Scientist: The target is the putative [ribosomal protein bS18]-alanine N-acetyltransferase.

Target sequence: MKTKAAVRNMRLEDIDHVYEIEASSFTSPWTKDSFYHELLENPYAHYLVIEKDGHLAGYCGIWIVMDDAQITNIAIKPEYRGQSLGETLFRSAVELCKEKDARRLSLEVRVSNHPAQGLYKKFGMQPGGIRKNYYTDNGEDALIMWVTINE

Starting minibinder sequence: GEANEQLLRLLGRLMFDLFMWIQGGPNKDVERDMMEIMREIKAHAKENFGVDVDVPASAAEAHDFVRSVKAHEGKFSPDVRQMLRFMLFLN

This is the structural model for those sequences.
């Protein structure tokens, strides 16, 4: 029987598990307090989680101001990778941006992260510039990618 | 109107870069972008609202810049005022 993946809005009770994913995914992780602040106090932020068989598998943060949307974070728990959950989550993020009347979506990604770049290109994202030495752990450059939506 | 909407858009761009700068630490390209956005806000505010604010010497003083813009908030829409308040809450 096929197992089900579902995307939904992040809730306060998700934050402990989201923090575990954040801490294992990034060298300078956000704090739990930062996630609480984002959910309770940031009127521009939208946070999604993806569940697989009722277990939290990943999350995505999006800031939308006017017609501009930017991904803050996107991560899939390592044991859930390779199941297209990243694609499902990103698709839901794009649909949310369209529902909020955003017309442009952008993000930063490591220049070495070819799998993520390949996914973003499937959704029509294009290279838009380089931020040098953006990632402080190894001095890696970030590729900025963007796409026009809701045309 | 359009002047307030464009100001909100510019402030949103500054807000995002400021947030990324706070979370990820100093970065020359982020700082350069922040300085360019502050110059754009200065020009837009002067041209469309008659507000004259100084751009600081460095991106590290972005909160001082936001504070100086907020000092004129009576000239801006409620949405712009909300953004300025939120940006000063970031730290």
């Amino acid at each position: 029987m096929k197992t089900k993946a579902a995307v939904r809005n992040m809730r306060l009770e998700d934050i402990d598990h989201v923090y575990e994913i954040e801490a294992s995914s990034f060298t300078s992780p956000w704090t739990k307090d930062s996630f609480y602040h984002e959910l309770l106090e940031n009127p521009y932020a939208h946070y999604l989680v993806i569940e697989k068989d009722g277990h939290l598998a990943g999350y995505c943060g999006i800031w939308i101001v006017m017609d501009d949307a930017q991904i803050t974070n996107i991560a899939i728990k390592p044991e859930y990778r390779g199941q297209s959950l990243g694609e499902t989550l990103f698709r839901s993020a794009v649909e949310l941006c369209k529902e909020k009347d955003a017309r442009r979506l952008s993000l930063e990604v490591r220049v070495s992260n070819h799998p993520a770049q390949g996914l973003y290109k499937k959704f029509g994202m294009q290279p838009g510039g380089i931020r040098k030495n953006y990632y402080t752990d190894n001095g890696e450059d970030a590729l900025i990618m963007w796409v026009t939506i809701n045309e | 109107g359009e002047a307030n909407e464009q100001l909100l858009r510019l402030l949103g761009r500054l807000m995002f870069d400021l947030f990324m700068w706070i979370q990820g630490g100093p970065n020359k390209d982020v700082e350069r972008d922040m300085m360019e956005i502050m110059r754009e806000i200065k020009a837009h505010a002067k041209e469309n609202f008659g507000v004259d604010v100084d751009v600081p010497a460095s991106a590290a003083e972005a909160h001082d810049f936001v504070r100086s813009v907020k000092a004129h908030e009576g000239k801006f829409s409620p949405d712009v005022r909300q953004m300025l308040r939120f940006m000063l809450f970031l730290n």

All structures here, and the effects judged from their interfaces, are computed rather than measured.

What happens when the starting binder takes G24R and L90I?

Colleague: The pair is predicted to strengthen binding, so this variant becomes the reference. G24, in the binder's first helix, only grazes target T136, whereas arginine reaches target F26. Binder F16 also gains contact with target T72. Loop position 90 has no stable target contact with either side chain. That makes R24 the likelier contributor, though the two mutations aren't separated.

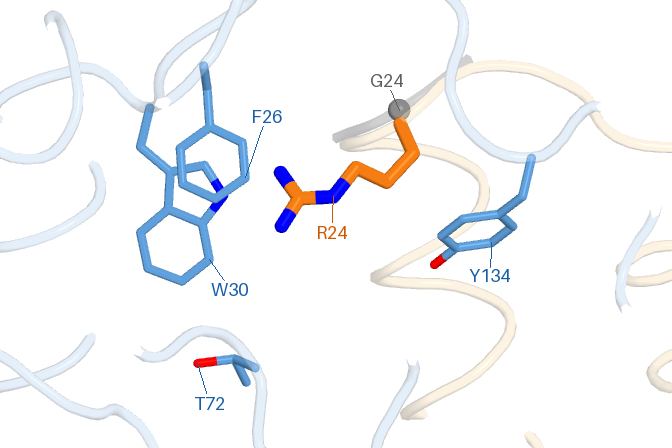
G24R is shown with the old residue in gray, the new side chain in orange, and target F26, W30, T72 and Y134 in blue. Each close-up shows one of several predicted models, with close polar atoms joined by dashes; the text goes by what most predictions agree on, which may be fewer bonds.

Scientist: From that reference, what about R24L with V30E?

Colleague: They are predicted to weaken binding greatly. L24 trades target F26 for Y134 and a backbone hydrogen bond to T136. In the second helix, V30 rests against target R131 and Y134, while E30 forms a salt bridge with R131. Binder N27 also loses Y134. The new charge pair may not repay the disturbed packing, but either mutation could be responsible.

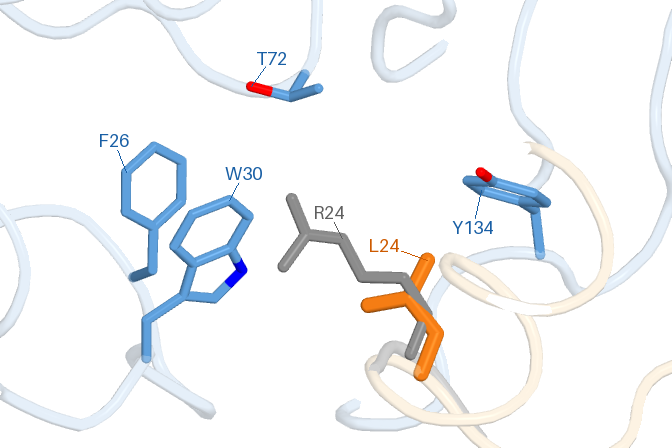
R24L is shown with target F26, W30, T72 and Y134.

Scientist: How do R13H and F16S fare in the first helix?

Colleague: Predicted binding weakens, so the reference stays. H13 replaces a salt bridge to target D68 with a hydrogen bond. F16 lies across the target's strand residues W63, Q70, I71 and T72. Serine keeps W63 and hydrogen-bonds to Q70 but loses the rest, probably because it is too small to cover that surface.

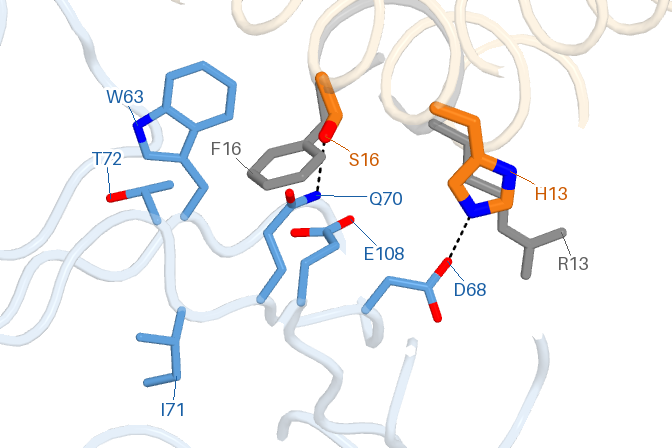
F16S and R13H appear with target W63, D68, Q70, I71, T72 and E108.

Scientist: And Q23V together with D29H?

Colleague: That variant is expected to weaken binding. Binder position 23 meets target W30 either way. D29, in the second helix, leans on target R131 and hydrogen-bonds to the K132 backbone, while histidine simply rests against K132. Binder N27 loses its own bond to that backbone, suggesting a looser hold on this target loop.

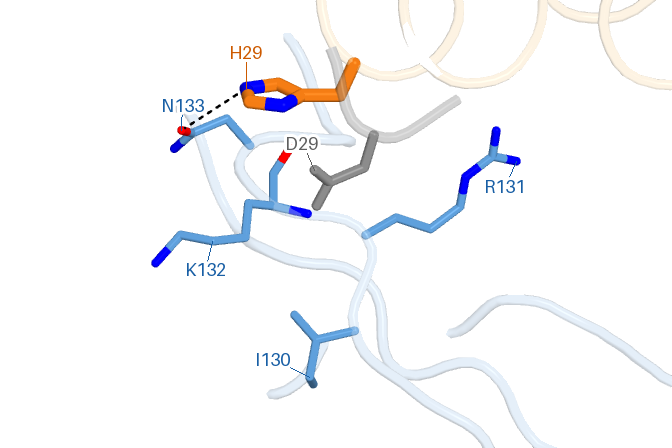
D29H is drawn beside target I130, R131, K132 and N133.

Scientist: What do M15A and F16Y do?

Colleague: They are predicted to strengthen binding, and both join R24 and I90 in the new reference. Tyrosine keeps the ring against target W63, Q70 and T72, and adds hydrogen bonds to target E108 and the I71 backbone. A15 gives up methionine's contact with target Y44 and only skims W63, which binder F86 now reaches. The gain could come from the new bonds, the freed space or both.

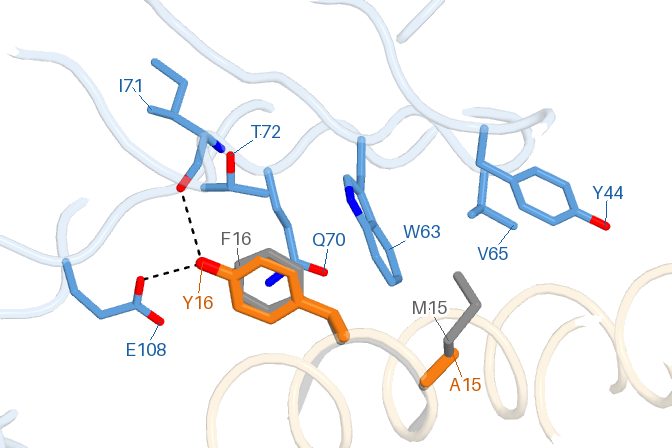
F16Y and M15A are shown among target Y44, W63, V65, Q70, I71, T72 and E108.

Scientist: Suppose the first helix takes E5V and R24P.

Colleague: Modelled binding weakens, and neither is kept. Position 5 touches target M66 in both designs. In the current reference, R24 hydrogen-bonds to the target's T72 backbone and lies against Y134. Proline only brushes target S28, P29 and W30. It also lacks the backbone hydrogen that helices use, which might explain losses elsewhere, including binder R13's salt bridge to target D68.

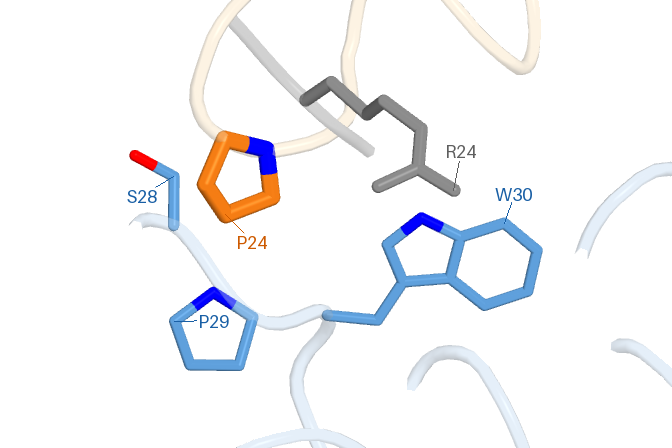
R24P appears with target S28, P29 and W30, with the old binder laid onto the new pose.

Scientist: What comes of Y16D and D29L?

Colleague: They are predicted to weaken binding severely. The variant has no reliable placement on the target, so its contacts can't be read. Judging from the reference, D16 would remove the ring and put a negative charge near target E108, while leucine's side chain couldn't replace D29's bond to the target's K132 backbone.

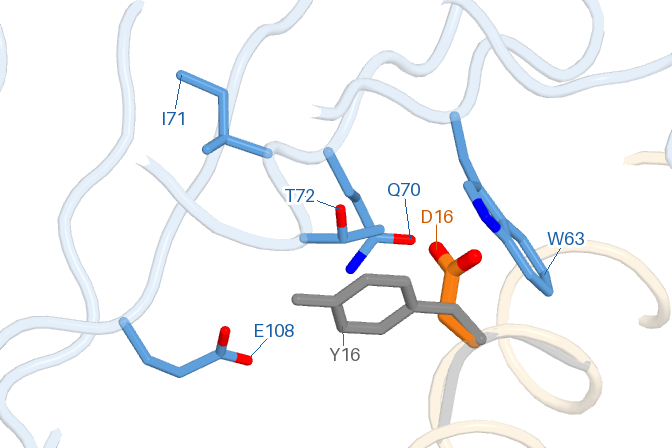
Y16D appears with target W63, Q70, I71, T72 and E108, with the variant laid onto the earlier design's pose.

Scientist: What about D33S in the second helix and F89A in the fourth?

Colleague: Predicted binding is about the same, so the reference stands. S33 loses the salt bridge to target R131, and position 89 is only marginally in contact with target H37, whether large or small. The bridge seems dispensable, perhaps because binder D17 also pairs with R131.

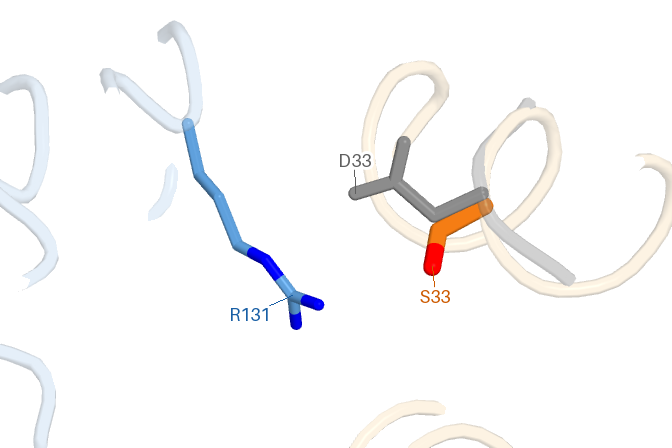
D33S is shown beside target R131.

Scientist: How does Y16R with M20L compare?

Colleague: It is expected to weaken binding sharply. R16 keeps the bond to the target's I71 backbone and forms a salt bridge with E108, but it also brings its positive charge close to target R131. Repulsion and the missing ring plausibly outweigh the bridge. Binder position 20 makes only glancing contacts before and after, though L20 could share the blame.

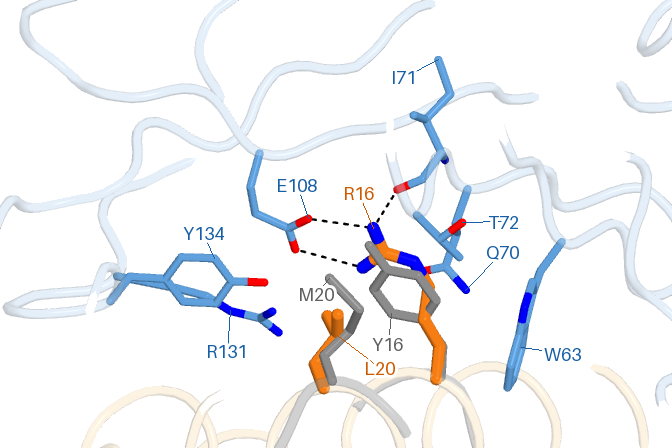
Y16R and M20L are drawn with target W63, Q70, I71, T72, E108, R131 and Y134.

Scientist: And R13V with F86S?

Colleague: The prediction is weaker binding. V13 loses the salt bridge to target D68 and finds no lasting replacement. F86, in the fourth helix, sits against target N42, P43, Y44 and W63, while serine hardly reaches P43 and Y44. That patch of proline and aromatic rings should suit a large nonpolar side chain, but both losses may count.

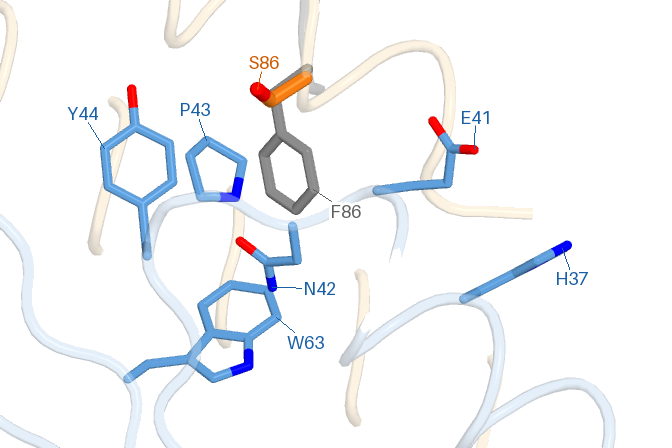
F86S is shown with target H37, E41, N42, P43, Y44 and W63.

Scientist: What happens with D17L and F19S in the first helix?

Colleague: Computed binding hardly changes, and the reference is retained. L17 gives up a salt bridge to target R131. S19 keeps target W63 but loses the ring's contacts with W30 and E38. Binder Y16 also shifts a hydrogen bond from the target's I71 backbone to Q70. The contacts don't explain why these losses cost so little.

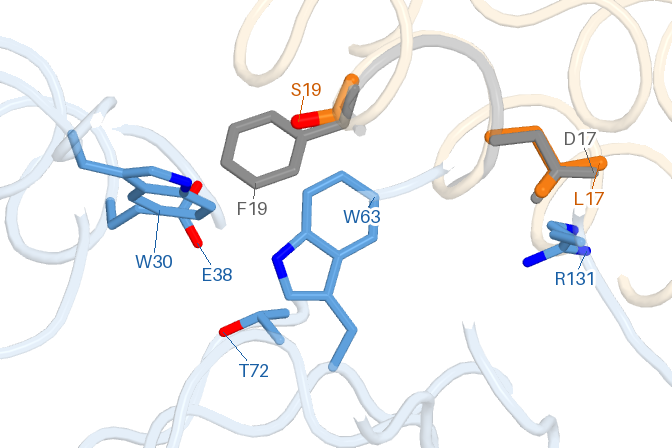
F19S and D17L appear beside target W30, E38, W63, T72 and R131.

Scientist: What is the effect of R9S and F86G?

Colleague: Together they are predicted to weaken binding by a wide margin. In the first helix, S9 exchanges a salt bridge with target D67 for a hydrogen bond to D68. G86 leaves the patch around target Y44 without its ring, and binder M83 loses a backbone hydrogen bond to Y44. Glycine may also loosen the fourth helix, although its share of the damage isn't isolated.

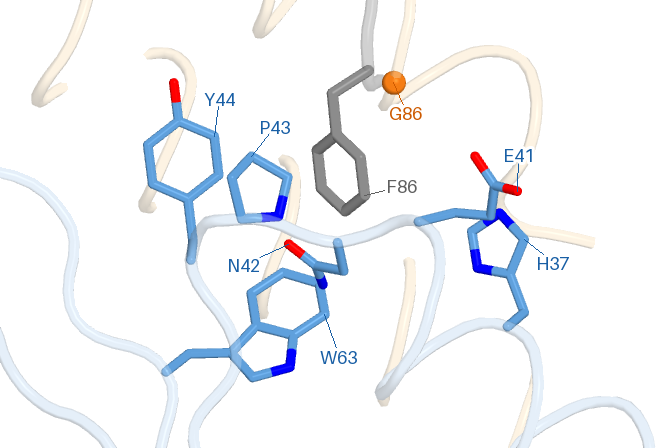
F86G is drawn with target H37, E41, N42, P43, Y44 and W63.

Scientist: How about Y16F with F86L?

Colleague: Binding is predicted to stay about level, so neither is adopted. F16 loses tyrosine's hydrogen bonds but still covers target W63, Q70, I71 and T72. L86 keeps target N42 and Y44 while losing P43 and W63. This suggests that the ring at 16 matters more than its hydroxyl, and that leucine offers enough nonpolar bulk at 86.

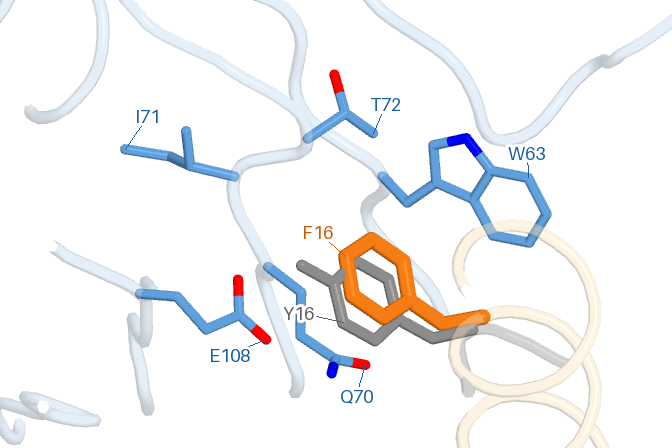
Y16F is shown against target W63, Q70, I71, T72 and E108.

Scientist: What do E5R and F19A do in the first helix?

Colleague: They leave modelled binding much as it is, and the reference holds. R5 still lies against target M66 despite the reversed charge. A19 keeps target W63 and loses W30 and E38, as serine does. Binder M20 and R24 now reach W30, and R24 gains a salt bridge with target E22 while leaving Y134. These neighbours may make up for the missing ring.

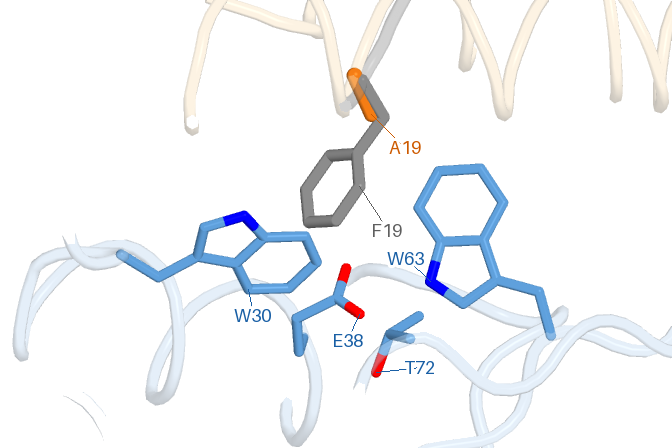
F19A is drawn with target W30, E38, W63 and T72.

Scientist: And if Y16F is paired with V30T?

Colleague: Expected binding is again essentially unchanged. F16 once more gives up tyrosine's hydrogen bonds while covering the target's strands, and T30, close to valine in shape, keeps target R131 but loses Y134. With phenylalanine tolerated in both variants, M15A may have contributed to the earlier gain, though it never appears alone.

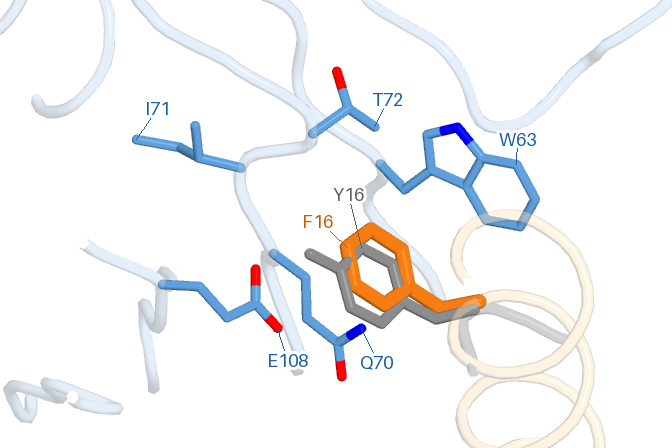
Y16F appears beside target W63, Q70, I71, T72 and E108.

Scientist: How does the binder respond to Y16H and F89W?

Colleague: The pair is predicted to weaken binding. H16 stays against target W63 and Q70 and hydrogen-bonds to Q70, but loses T72, E108 and the bond to the I71 backbone. W89 only skirts target H37 and E41. The smaller, more polar ring at 16 is therefore the likelier cause, though tryptophan can't be ruled out.

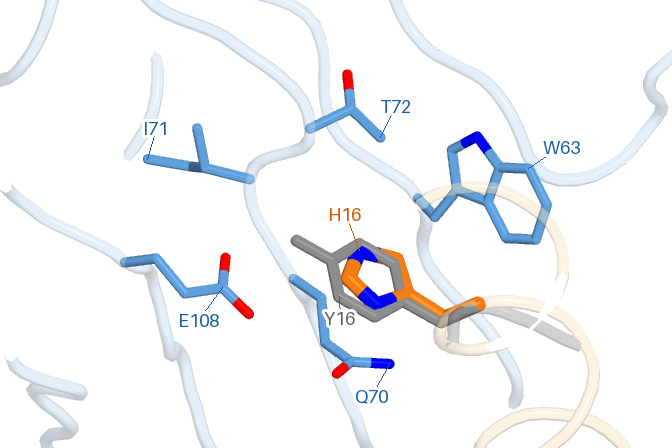
Y16H is shown with target W63, Q70, I71, T72 and E108.

Scientist: What about A15L with F86T?

Colleague: Computed binding weakens greatly, and the reference stays. L15 presses against target W63, while T86 keeps only Y44 from phenylalanine's patch. Binder L8 also loses target V65, R13 its salt bridge to target D68, and Y16 its bond to the target's I71 backbone. Threonine is probably too small for the patch, and extra bulk at 15 may nudge the first helix out of place.

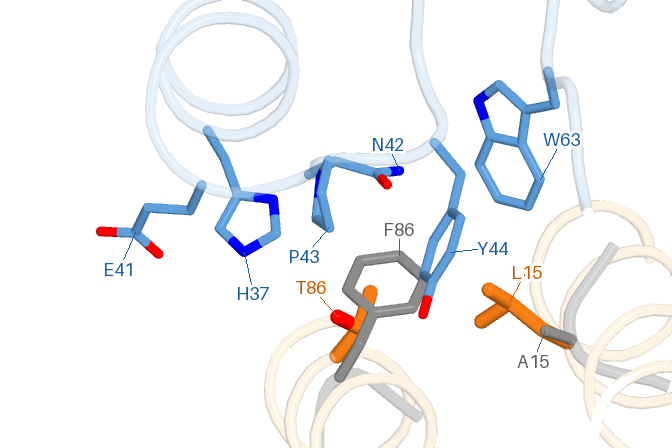
F86T and A15L are drawn with target H37, E41, N42, P43, Y44 and W63.

Scientist: Which design comes out best overall?

Colleague: The reference carrying M15A, F16Y, G24R and L90I. It is predicted to bind far more strongly than the starting design, and its interface is modelled with confidence.

Final sequence: GEANEQLLRLLGRLAYDLFMWIQRGPNKDVERDMMEIMREIKAHAKENFGVDVDVPASAAEAHDFVRSVKAHEGKFSPDVRQMLRFMLFIN

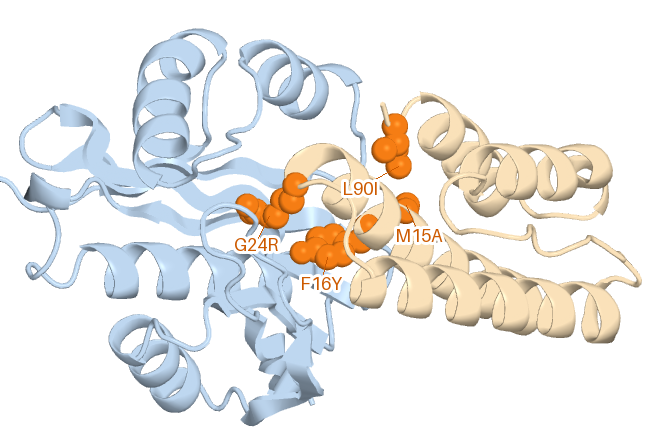
The whole complex shows the target in pale blue and the binder in pale orange, with side chains that differ from the start as orange spheres.

Scientist: So what does this target want from a binder?

Colleague: The predictions favor large side chains at binder positions 16 and 86, though every mutation comes paired, so each position's role is inferred. At 16 they favor tyrosine or phenylalanine across target W63, Q70 and T72, over serine, histidine and especially aspartate or arginine. At 86 they favor phenylalanine or leucine against target N42 and Y44, over serine, threonine or glycine. Alanine appears to suit 15, perhaps by leaving room around target W63, and arginine suits 24 better than leucine or proline.

They also favor keeping binder R9 and R13 paired with target D67 and D68, and N27, D29 and a compact valine or threonine at 30 along the target loop from R131 to Y134. Binder positions 5, 17, 19, 33 and 89 each accept at least one substitution with little predicted cost, so they look like the safer places to vary.